User: The target is a CENP-V/GFA domain-containing protein from leotiomyceta.

Target sequence: MSTPEQEDIKRTFHGSCHCKFITYTVAIPQSRLDNPRAGRCNCTICLKQGYTGIRLPRSDFHLISLSSFSECKDYRMNPEHNVHKYFCGTCGIHVAAEGSFEWKGETIEFFQFNVVTLEQPQEGLDLSQWKMCYTDGRHNKFENIRDDAPWPGGVL

Starting minibinder: NSNEGLSAYQRVTKALAEAERVLDNGEKFSDEYIMYVAMAFFDALYGSRVTPSQKREARRRIRRIADRFRAAKAARQ

This is the structural model for those sequences.
């Protein structure tokens, strides 16, 4: 029996900020596309950015117009943490975030991107079919995730 | 990274088990570590390879762990 990972083909899509200064491709596993969901957190940074997104390996995300994220703006909420929130300095659109931390001698990394920056229309990708999952990051209750309605406190 | 190649449910199961060991052993932990556990939990809830039964079990488990993290943080004051 083959492993489930061997059957999870990735599909490539295009995205950008509004002014096209930041353009990219991203490979999304078919399993995510079969039941597409994006995360929406009520913490103030996610709320104010309009962040609606998913986490993927960084290797599945490829900048096209830029050679690296150093060519766009980088908001560091806490300079003591290795967390970067990348946005276009021209049109203000938040595209992606990444970071890392050390735990027991290992570096643990994450990468995520704002799915509302994916181009619409594009074949095989219809953002109107995506469902939301809502987290209560405002109260740091990471176990509070629901998919039927936002948490109270002004999240849309 | 060390989670490459794992399914969403495998990643959350690994993360929750480690969190339980950290709490059971009274080990020190950072806010970044708590966020890492939360990220693995989010991935499990919305991975296409996670059954409804697996989601319910993960939810029960993370709720207990979250209560324990909050208690451990409060005790450090």
């Amino acid at each position: 029996m083959s492993t489930p990972e061997q059957e999870d083909i990735k599909r490539t899509f295009h995205g950008s900020c509004h002014c096209k200064f930041i353009t990219y491709t991203v490979a999304i596993p078919q399993s995510r596309l079969d039941n597409p969901r994006a995360g929406r957190c009520n913490c103030t940074i996610c709320l104010k950015q309009g962040y609606t997104g998913i986490r993927l390996p960084r290797s599945d995300f490829h900048l096209i117009s830029l050679s690296s994220f150093s060519e766009c703006k980088d908001y560091r909420m806490n300079p003591e943490h290795n967390v970067h929130k990348y946005f276009c300095g021209t049109c203000g659109i938040h595209v992606a975030a990444e970071g890392s931390f050390e735990w027991k001698g290992e570096t643990i990394e994450f990468f995520q991107f704002n799915v509302v920056t994916l181009e619409q229309p594009q074949e095989g990708l219809d953002l109107s079919q995506w469902k939301m999952c809502y987290t209560d990051g405002r109260h740091n209750k990471f176990e509070n995730i629901r998919d039927d309605a936002p948490w109270p406190g002004g999240v849309l | 990274n060390s989670n490459e190649g794992l399914s969403a449910y495998q990643r959350v199961t690994k993360a929750l088990a480690e969190a339980e060991r950290v709490l059971d052993n009274g080990e020190k932990f950072s806010d970044e570590y708590i966020m890492y556990v939360a990220m693995a939990f989010f991935d499990a809830l919305y991975g296409s390879r996670v059954t409804p039964s697996q989601k319910r079990e993960a939810r029960r488990r993370i709720r207990r762990i979250a209560d324990r993290f909050r208690a451990a943080k409060a005790a450090r004051q």

Every structure and every effect on binding described here comes from computation rather than experiment.

The first step mutates the binder with S48→E and I62→L. What happens?

Reply: The pair is predicted to weaken binding. In the starting binder, loop residue S48 grazes target S31 and R32, while I62 in helix 3 rests against target E143. The variant cannot be placed reliably on the target, so contacts cannot show which mutation is responsible. The start remains the parent sequence.

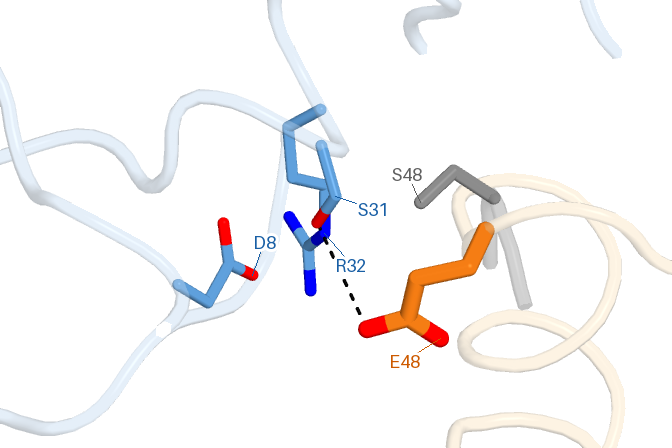
S48→E is shown near target D8, S31 and R32, with the old side chain gray, the new one orange and target residues blue. These views use one predicted model apiece and draw its polar contacts as dashes; the discussion ignores those that don't recur across predictions.

User: What does R63→H do in helix 3?

Reply: Computed binding stays about level. Binder R63 only brushes target E143, whereas histidine hydrogen-bonds to that residue's backbone and lies against it and N144. The added contacts bring no clear benefit, and the mutation is not kept.

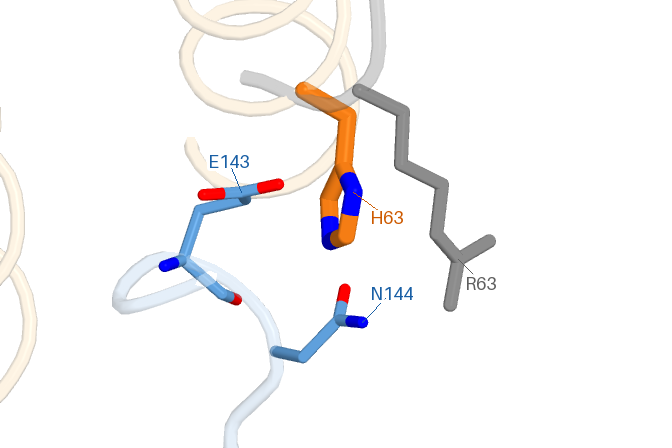
R63→H is shown with target E143 and N144.

User: How about A40→E with Y46→M, both in helix 2?

Reply: The modelled interaction gets much stronger, and this becomes the parent sequence. Binder A40 has no consistent partner, but glutamate forms a salt bridge with target R55. At binder position 46, methionine keeps tyrosine's contacts with target R37 and C133 and trades I145 and D147 for R32 and A38. Binder S48 and R49 also gain hydrogen bonds to the backbones of target S31 and Q6, respectively. The new charge pair and a more flexible side chain may both help, but their contributions cannot be separated.

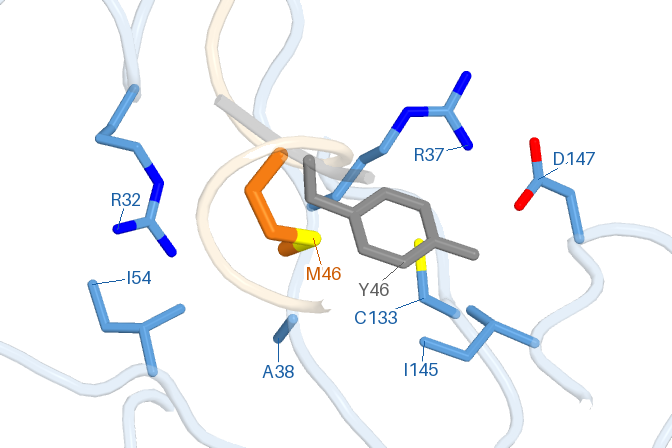
Y46→M is shown among target R32, R37, A38, C133, I145 and D147.

User: And D43→E in the same helix?

Reply: Computed binding goes down sharply, so D43 stays. The aspartate forms a salt bridge with target R55; glutamate still touches R55 but pairs with target R32 instead. Binder S48 loses its backbone hydrogen bond to target S31, and binder R63 leaves target E143. Since the charge is unchanged, the extra methylene probably puts the carboxylate in a less suitable place.

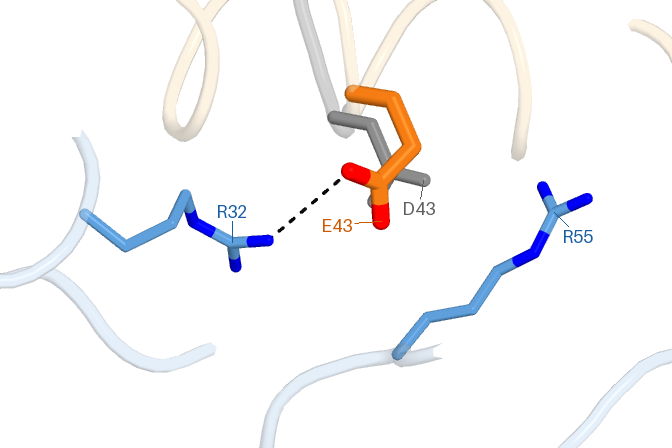
D43→E is shown with target R32 and R55.

User: What follows from E18→F together with D43→Q?

Reply: This step is predicted to be severely damaging and is dropped. In the parent sequence, E18 in helix 1 hydrogen-bonds to target W103, and D43 pairs with target R55. Phenylalanine cannot make that hydrogen bond, and glutamine lacks the charge. Either loss could matter, though the variant has no dependable bound structure to inspect.

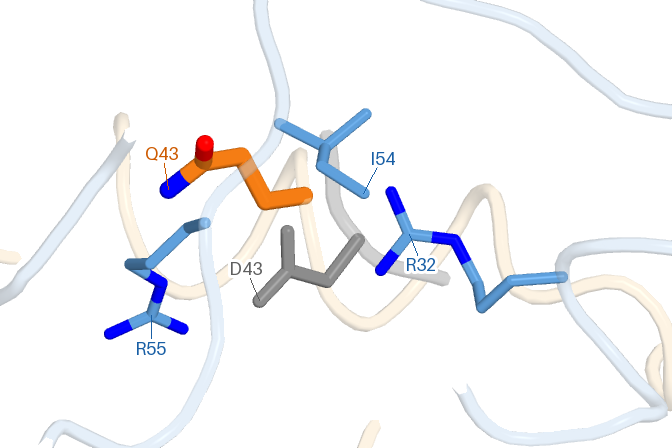
D43→Q is laid onto the parent's pose near target R32, I54 and R55.

User: What about M39→R and R63→K?

Reply: They are predicted to be tolerated, with no gain to carry forward. In helix 2, arginine keeps methionine's contacts with target R55 and F110, perhaps through its long aliphatic stem, despite bringing like charges together. Binder K63 still meets target E143. Binder M46 loses target R32, and the backbone bond between binder S48 and target S31 disappears.

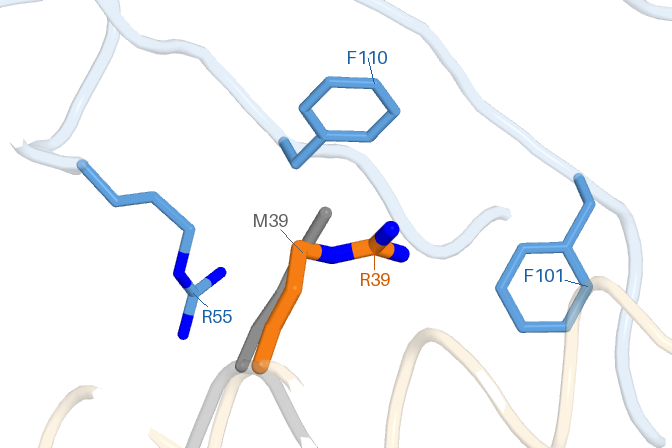
M39→R is shown with target R55, F101 and F110.

User: How does F42→R fare alongside Q54→W?

Reply: It is inferior by the score, and the parent sequence stands. Binder F42 in helix 2 nestles against target G39, C133, T135 and I145. Arginine retains only I145 of these and puts a positive charge near target R55. Binder E40 and D43 both lose their salt bridges to that residue, and binder M39 loses target F110. Position 54 in binder helix 3 makes no lasting contact either way, so R42 is the likelier cause, though it is not tested alone.

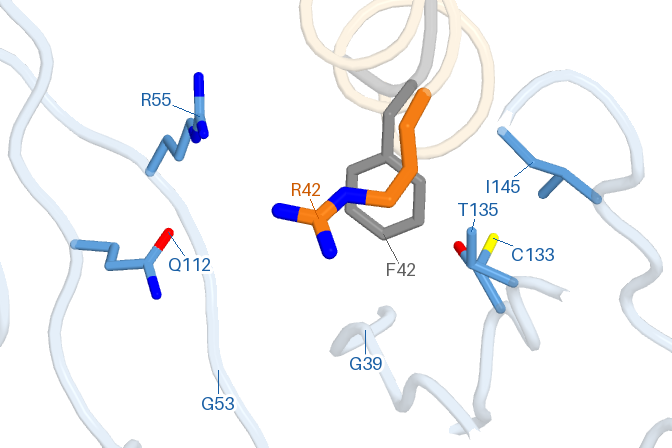
F42→R is shown among target G39, R55, C133, T135 and I145.

User: What does G47→D do in the loop after helix 2?

Reply: It is predicted to strengthen binding and joins the parent sequence. Glycine only skims target S31 and R32, while aspartate hydrogen-bonds to S31. That bond, possibly with a less floppy loop, seems to outweigh both the nearby negative charge of target D8 and the lost contact between binder M46 and target C133.

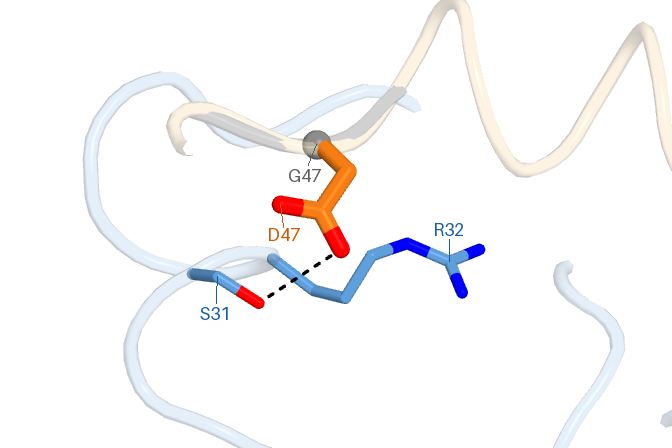
G47→D is shown beside target S31 and R32.

User: And R59→A in helix 3?

Reply: The modelled interaction hardly changes. Binder R59 hydrogen-bonds to the backbone of target I145, and alanine has no stable contact, which suggests that the bond is dispensable. The parent sequence keeps R59.

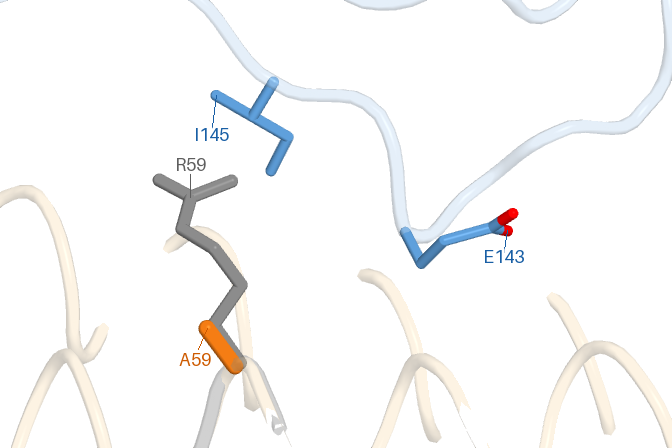
R59→A is shown with target E143 and I145.

User: What comes of K28→E, in the loop after helix 1?

Reply: The charge reversal is predicted to be neutral and is not adopted. Either side chain makes only glancing contact with target W103, so charge here probably matters little to the interface.

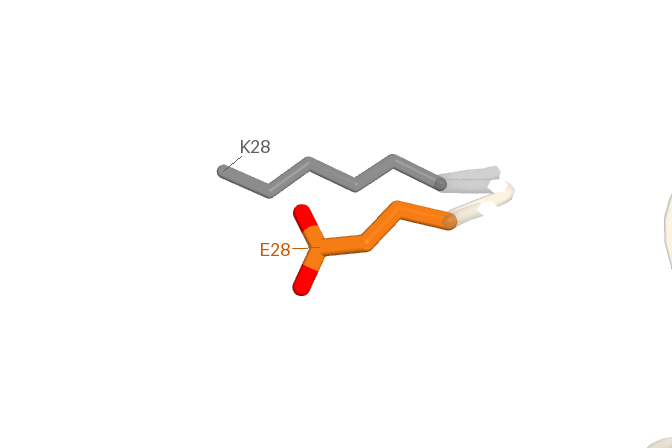
K28→E is shown with no target residue close enough to draw.

User: How about V22→A in helix 1?

Reply: Computed binding is much the same, and V22 is retained. Valine leans on target W103, which alanine scarcely reaches. Binder E18 also loses its hydrogen bond to that tryptophan and binder F42 loses target T135, while binder R70 picks up target K141. The valine contact appears nonessential.

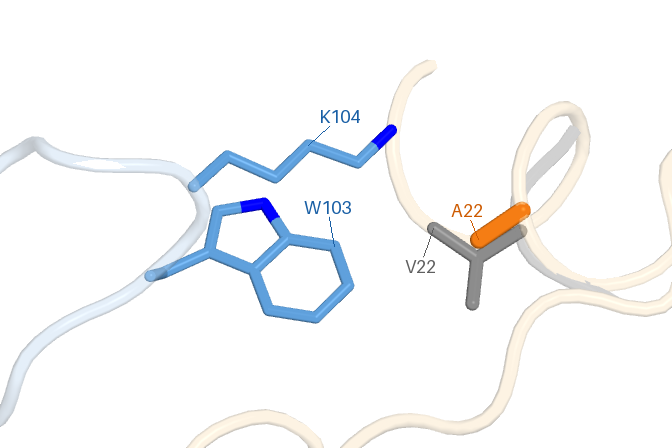
V22→A is shown near target W103 and K104.

User: What happens with F29→L in the neighboring loop?

Reply: Computed binding goes up, and L29 enters the parent sequence. Both side chains touch target W103, but with leucine, binder S30 reaches it too, and binder Y33 gains target F101 and I108. Binder E32 gives up a hydrogen bond to target H81, and binder F42 loses target T135. The smaller residue may let its neighbors settle closer to the hydrophobic patch around the tryptophan.

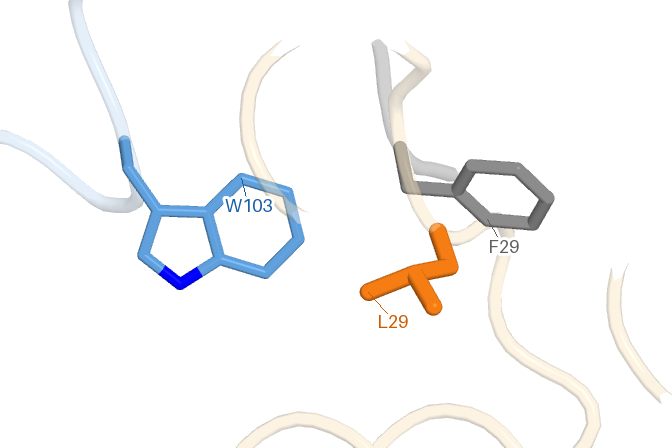
F29→L is shown with target W103.

User: What about L29→V, combined with A38→S in helix 2?

Reply: The score puts this level with the parent sequence, which stays. Valine has only a faint contact with target W103. Serine keeps alanine's contact with target F142 and adds a hydrogen bond to its backbone. Among other shifts, binder I34 and I62 meet target F142 as binder M35 leaves it. Gains and losses may cancel.

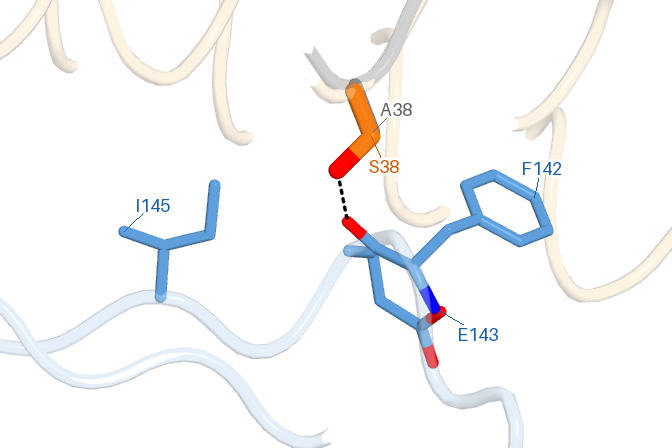
Binder A38→S is shown with target F142, E143 and I145.

User: What does F42→Y do?

Reply: It is predicted to be tolerated, without displacing F42. Tyrosine still sits against target G39 and I145, loses C133, and hydrogen-bonds to the G39 backbone; binder M46 gains target A38. The site seems to have room for a hydroxyl, whose new bond may only repay the cost of leaving water.

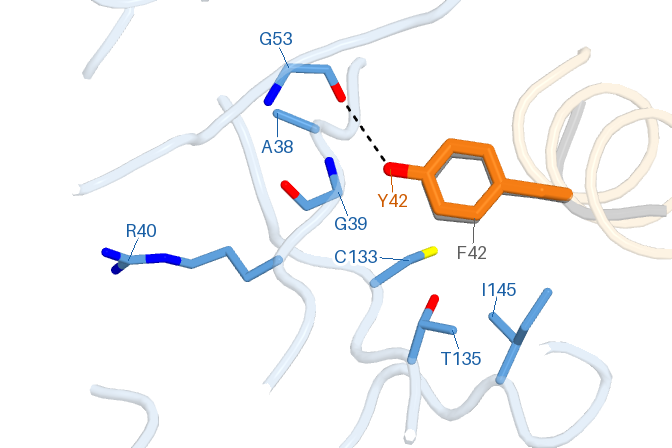
F42→Y is shown among target A38, G39, C133, T135 and I145.

User: And M39→W?

Reply: There is little change in the modelled interaction, so M39 remains. Tryptophan covers target R55 and F110, as methionine does. Binder F42 gains target T135, and binder R49 loses a hydrogen bond to the backbone of target E7. Together with the arginine variant, this suggests that binder position 39 accepts varied large side chains.

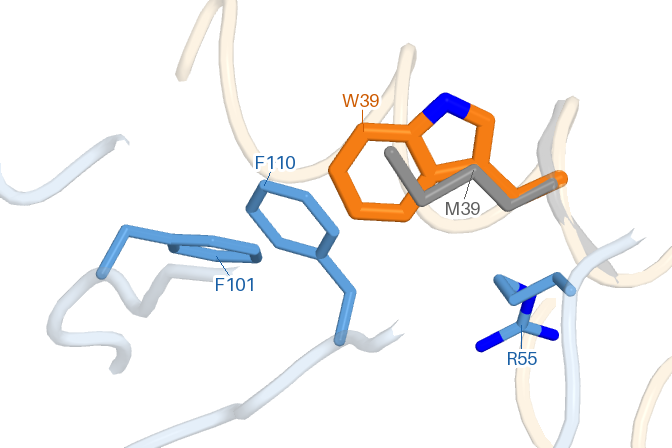
M39→W is shown beside target R55, F101 and F110.

User: How do L45→M and R59→Q fare together?

Reply: Computed binding holds steady, and neither is kept. In helix 2, methionine takes over leucine's contact with target I145, a like-for-like hydrophobic exchange. Glutamine hydrogen-bonds to the target backbone at E143, where arginine uses I145. Nearby contacts reshuffle, including binder F41 reaching target E143, without evident net effect.

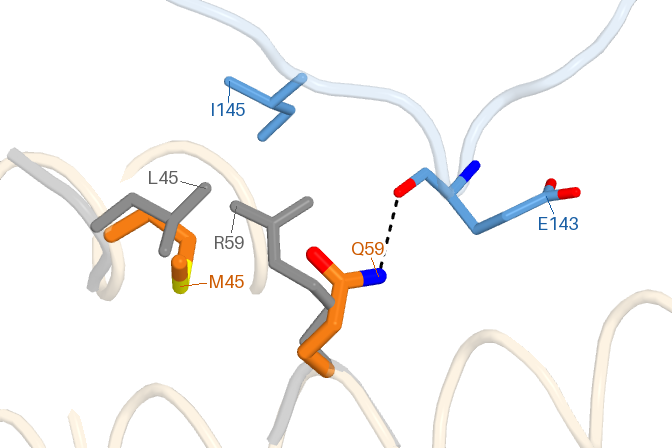
L45→M and R59→Q are shown with target E143 and I145.

User: What about M35→W and M46→V, both in helix 2?

Reply: This step is about equal by the score, leaving the parent sequence unchanged. Tryptophan keeps target F142 and adds F101 and F110, but binder M39 loses that last contact, so the ring may partly replace existing packing. Valine touches target R32 and R37 just as methionine does.

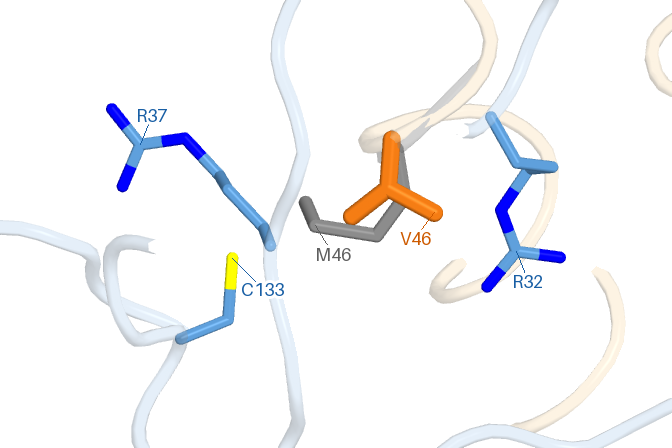
M46→V is shown near target R32, R37 and C133.

User: And E32→F with F42→L, in that same helix?

Reply: The combination is predicted to leave binding about where it is and is not carried forward. Binder F32 keeps glutamate's contact with target F101 and adds H81. Binder L42 holds target C133 and I145 but loses G39. Elsewhere, binder M46 gains target A38, and binder D43 loses a salt bridge to target R32. In this pairing, at least, position 42 does not seem to need an aromatic ring.

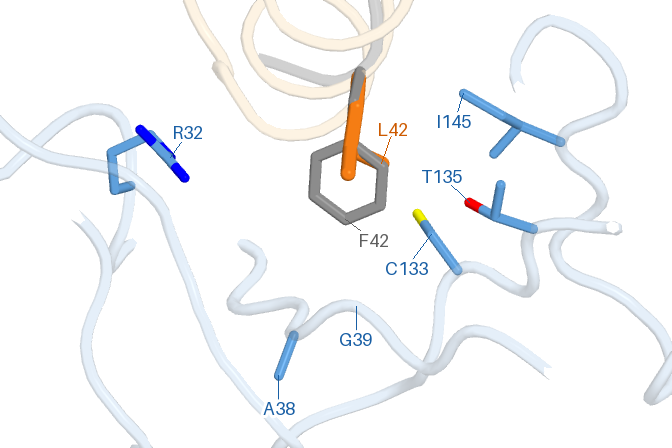
F42→L is shown among target G39, C133, T135 and I145.

User: What does R49→M do in the loop after helix 2?

Reply: The modelled interaction is about as strong as before, and R49 stays. Arginine forms a salt bridge with target D8 and hydrogen-bonds to the backbones of target E5 and E7. Methionine loses these bonds but still lies against target D8 and S31 and adds Q6. The contacts do not explain why the loss costs so little.

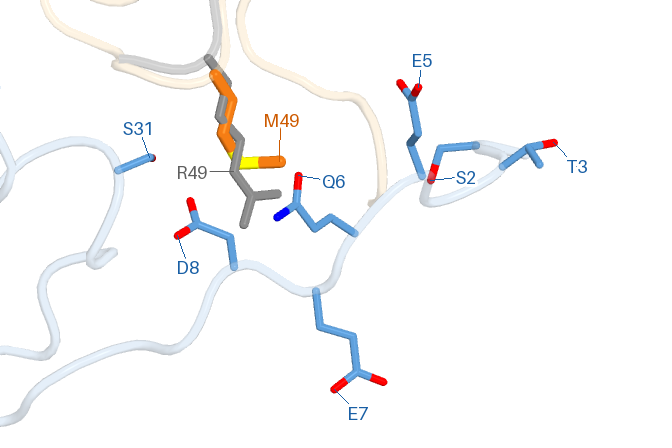
R49→M is shown with target E5, Q6, E7, D8 and S31.

User: Which design ranks highest overall?

Reply: The one carrying A40→E, Y46→M, G47→D and F29→L. It is predicted to bind far more strongly than the start, with a confidently modelled interface.

Its sequence: NSNEGLSAYQRVTKALAEAERVLDNGEKLSDEYIMYVAMEFFDALMDSRVTPSQKREARRRIRRIADRFRAAKAARQ

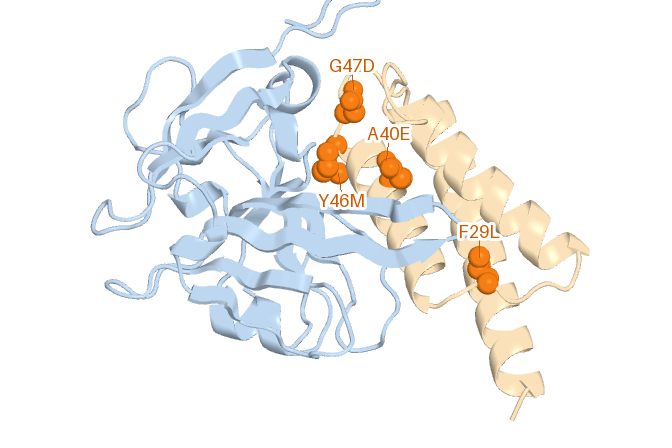
The whole complex is shown with the target pale blue, the binder pale orange and the side chains that differ from the start as orange spheres.

User: What does this target want from a binder?

Reply: The predictions favor a helix 2 that combines acidic and hydrophobic side chains. Binder E40 and D43 pair with target R55, and D43 also reaches target R32. Aspartate at 43 is the clearest preference, whereas the benefit of E40 is seen only together with M46, which lies against target R32 and R37. Binder position 42 suits an uncharged, largely hydrophobic residue against target I145: phenylalanine, tyrosine or, in one pairing, leucine.

At one end of that helix, the predictions favor binder L29 over phenylalanine beside target W103, with binder Y33 and Y36 covering target F101 and I108. At the other, they favor a polar loop whose D47 and S48 hydrogen-bond to target S31. Binder positions 22, 28, 39, 49, 59 and 63 tolerate the substitutions tried, and extra contacts alone often leave computed binding unchanged.

The predictions argue against lengthening binder D43. Less certainly, because these mutations come in pairs, they also disfavor neutralizing it, placing arginine at binder position 42 near target R55, and combining S48→E with I62→L.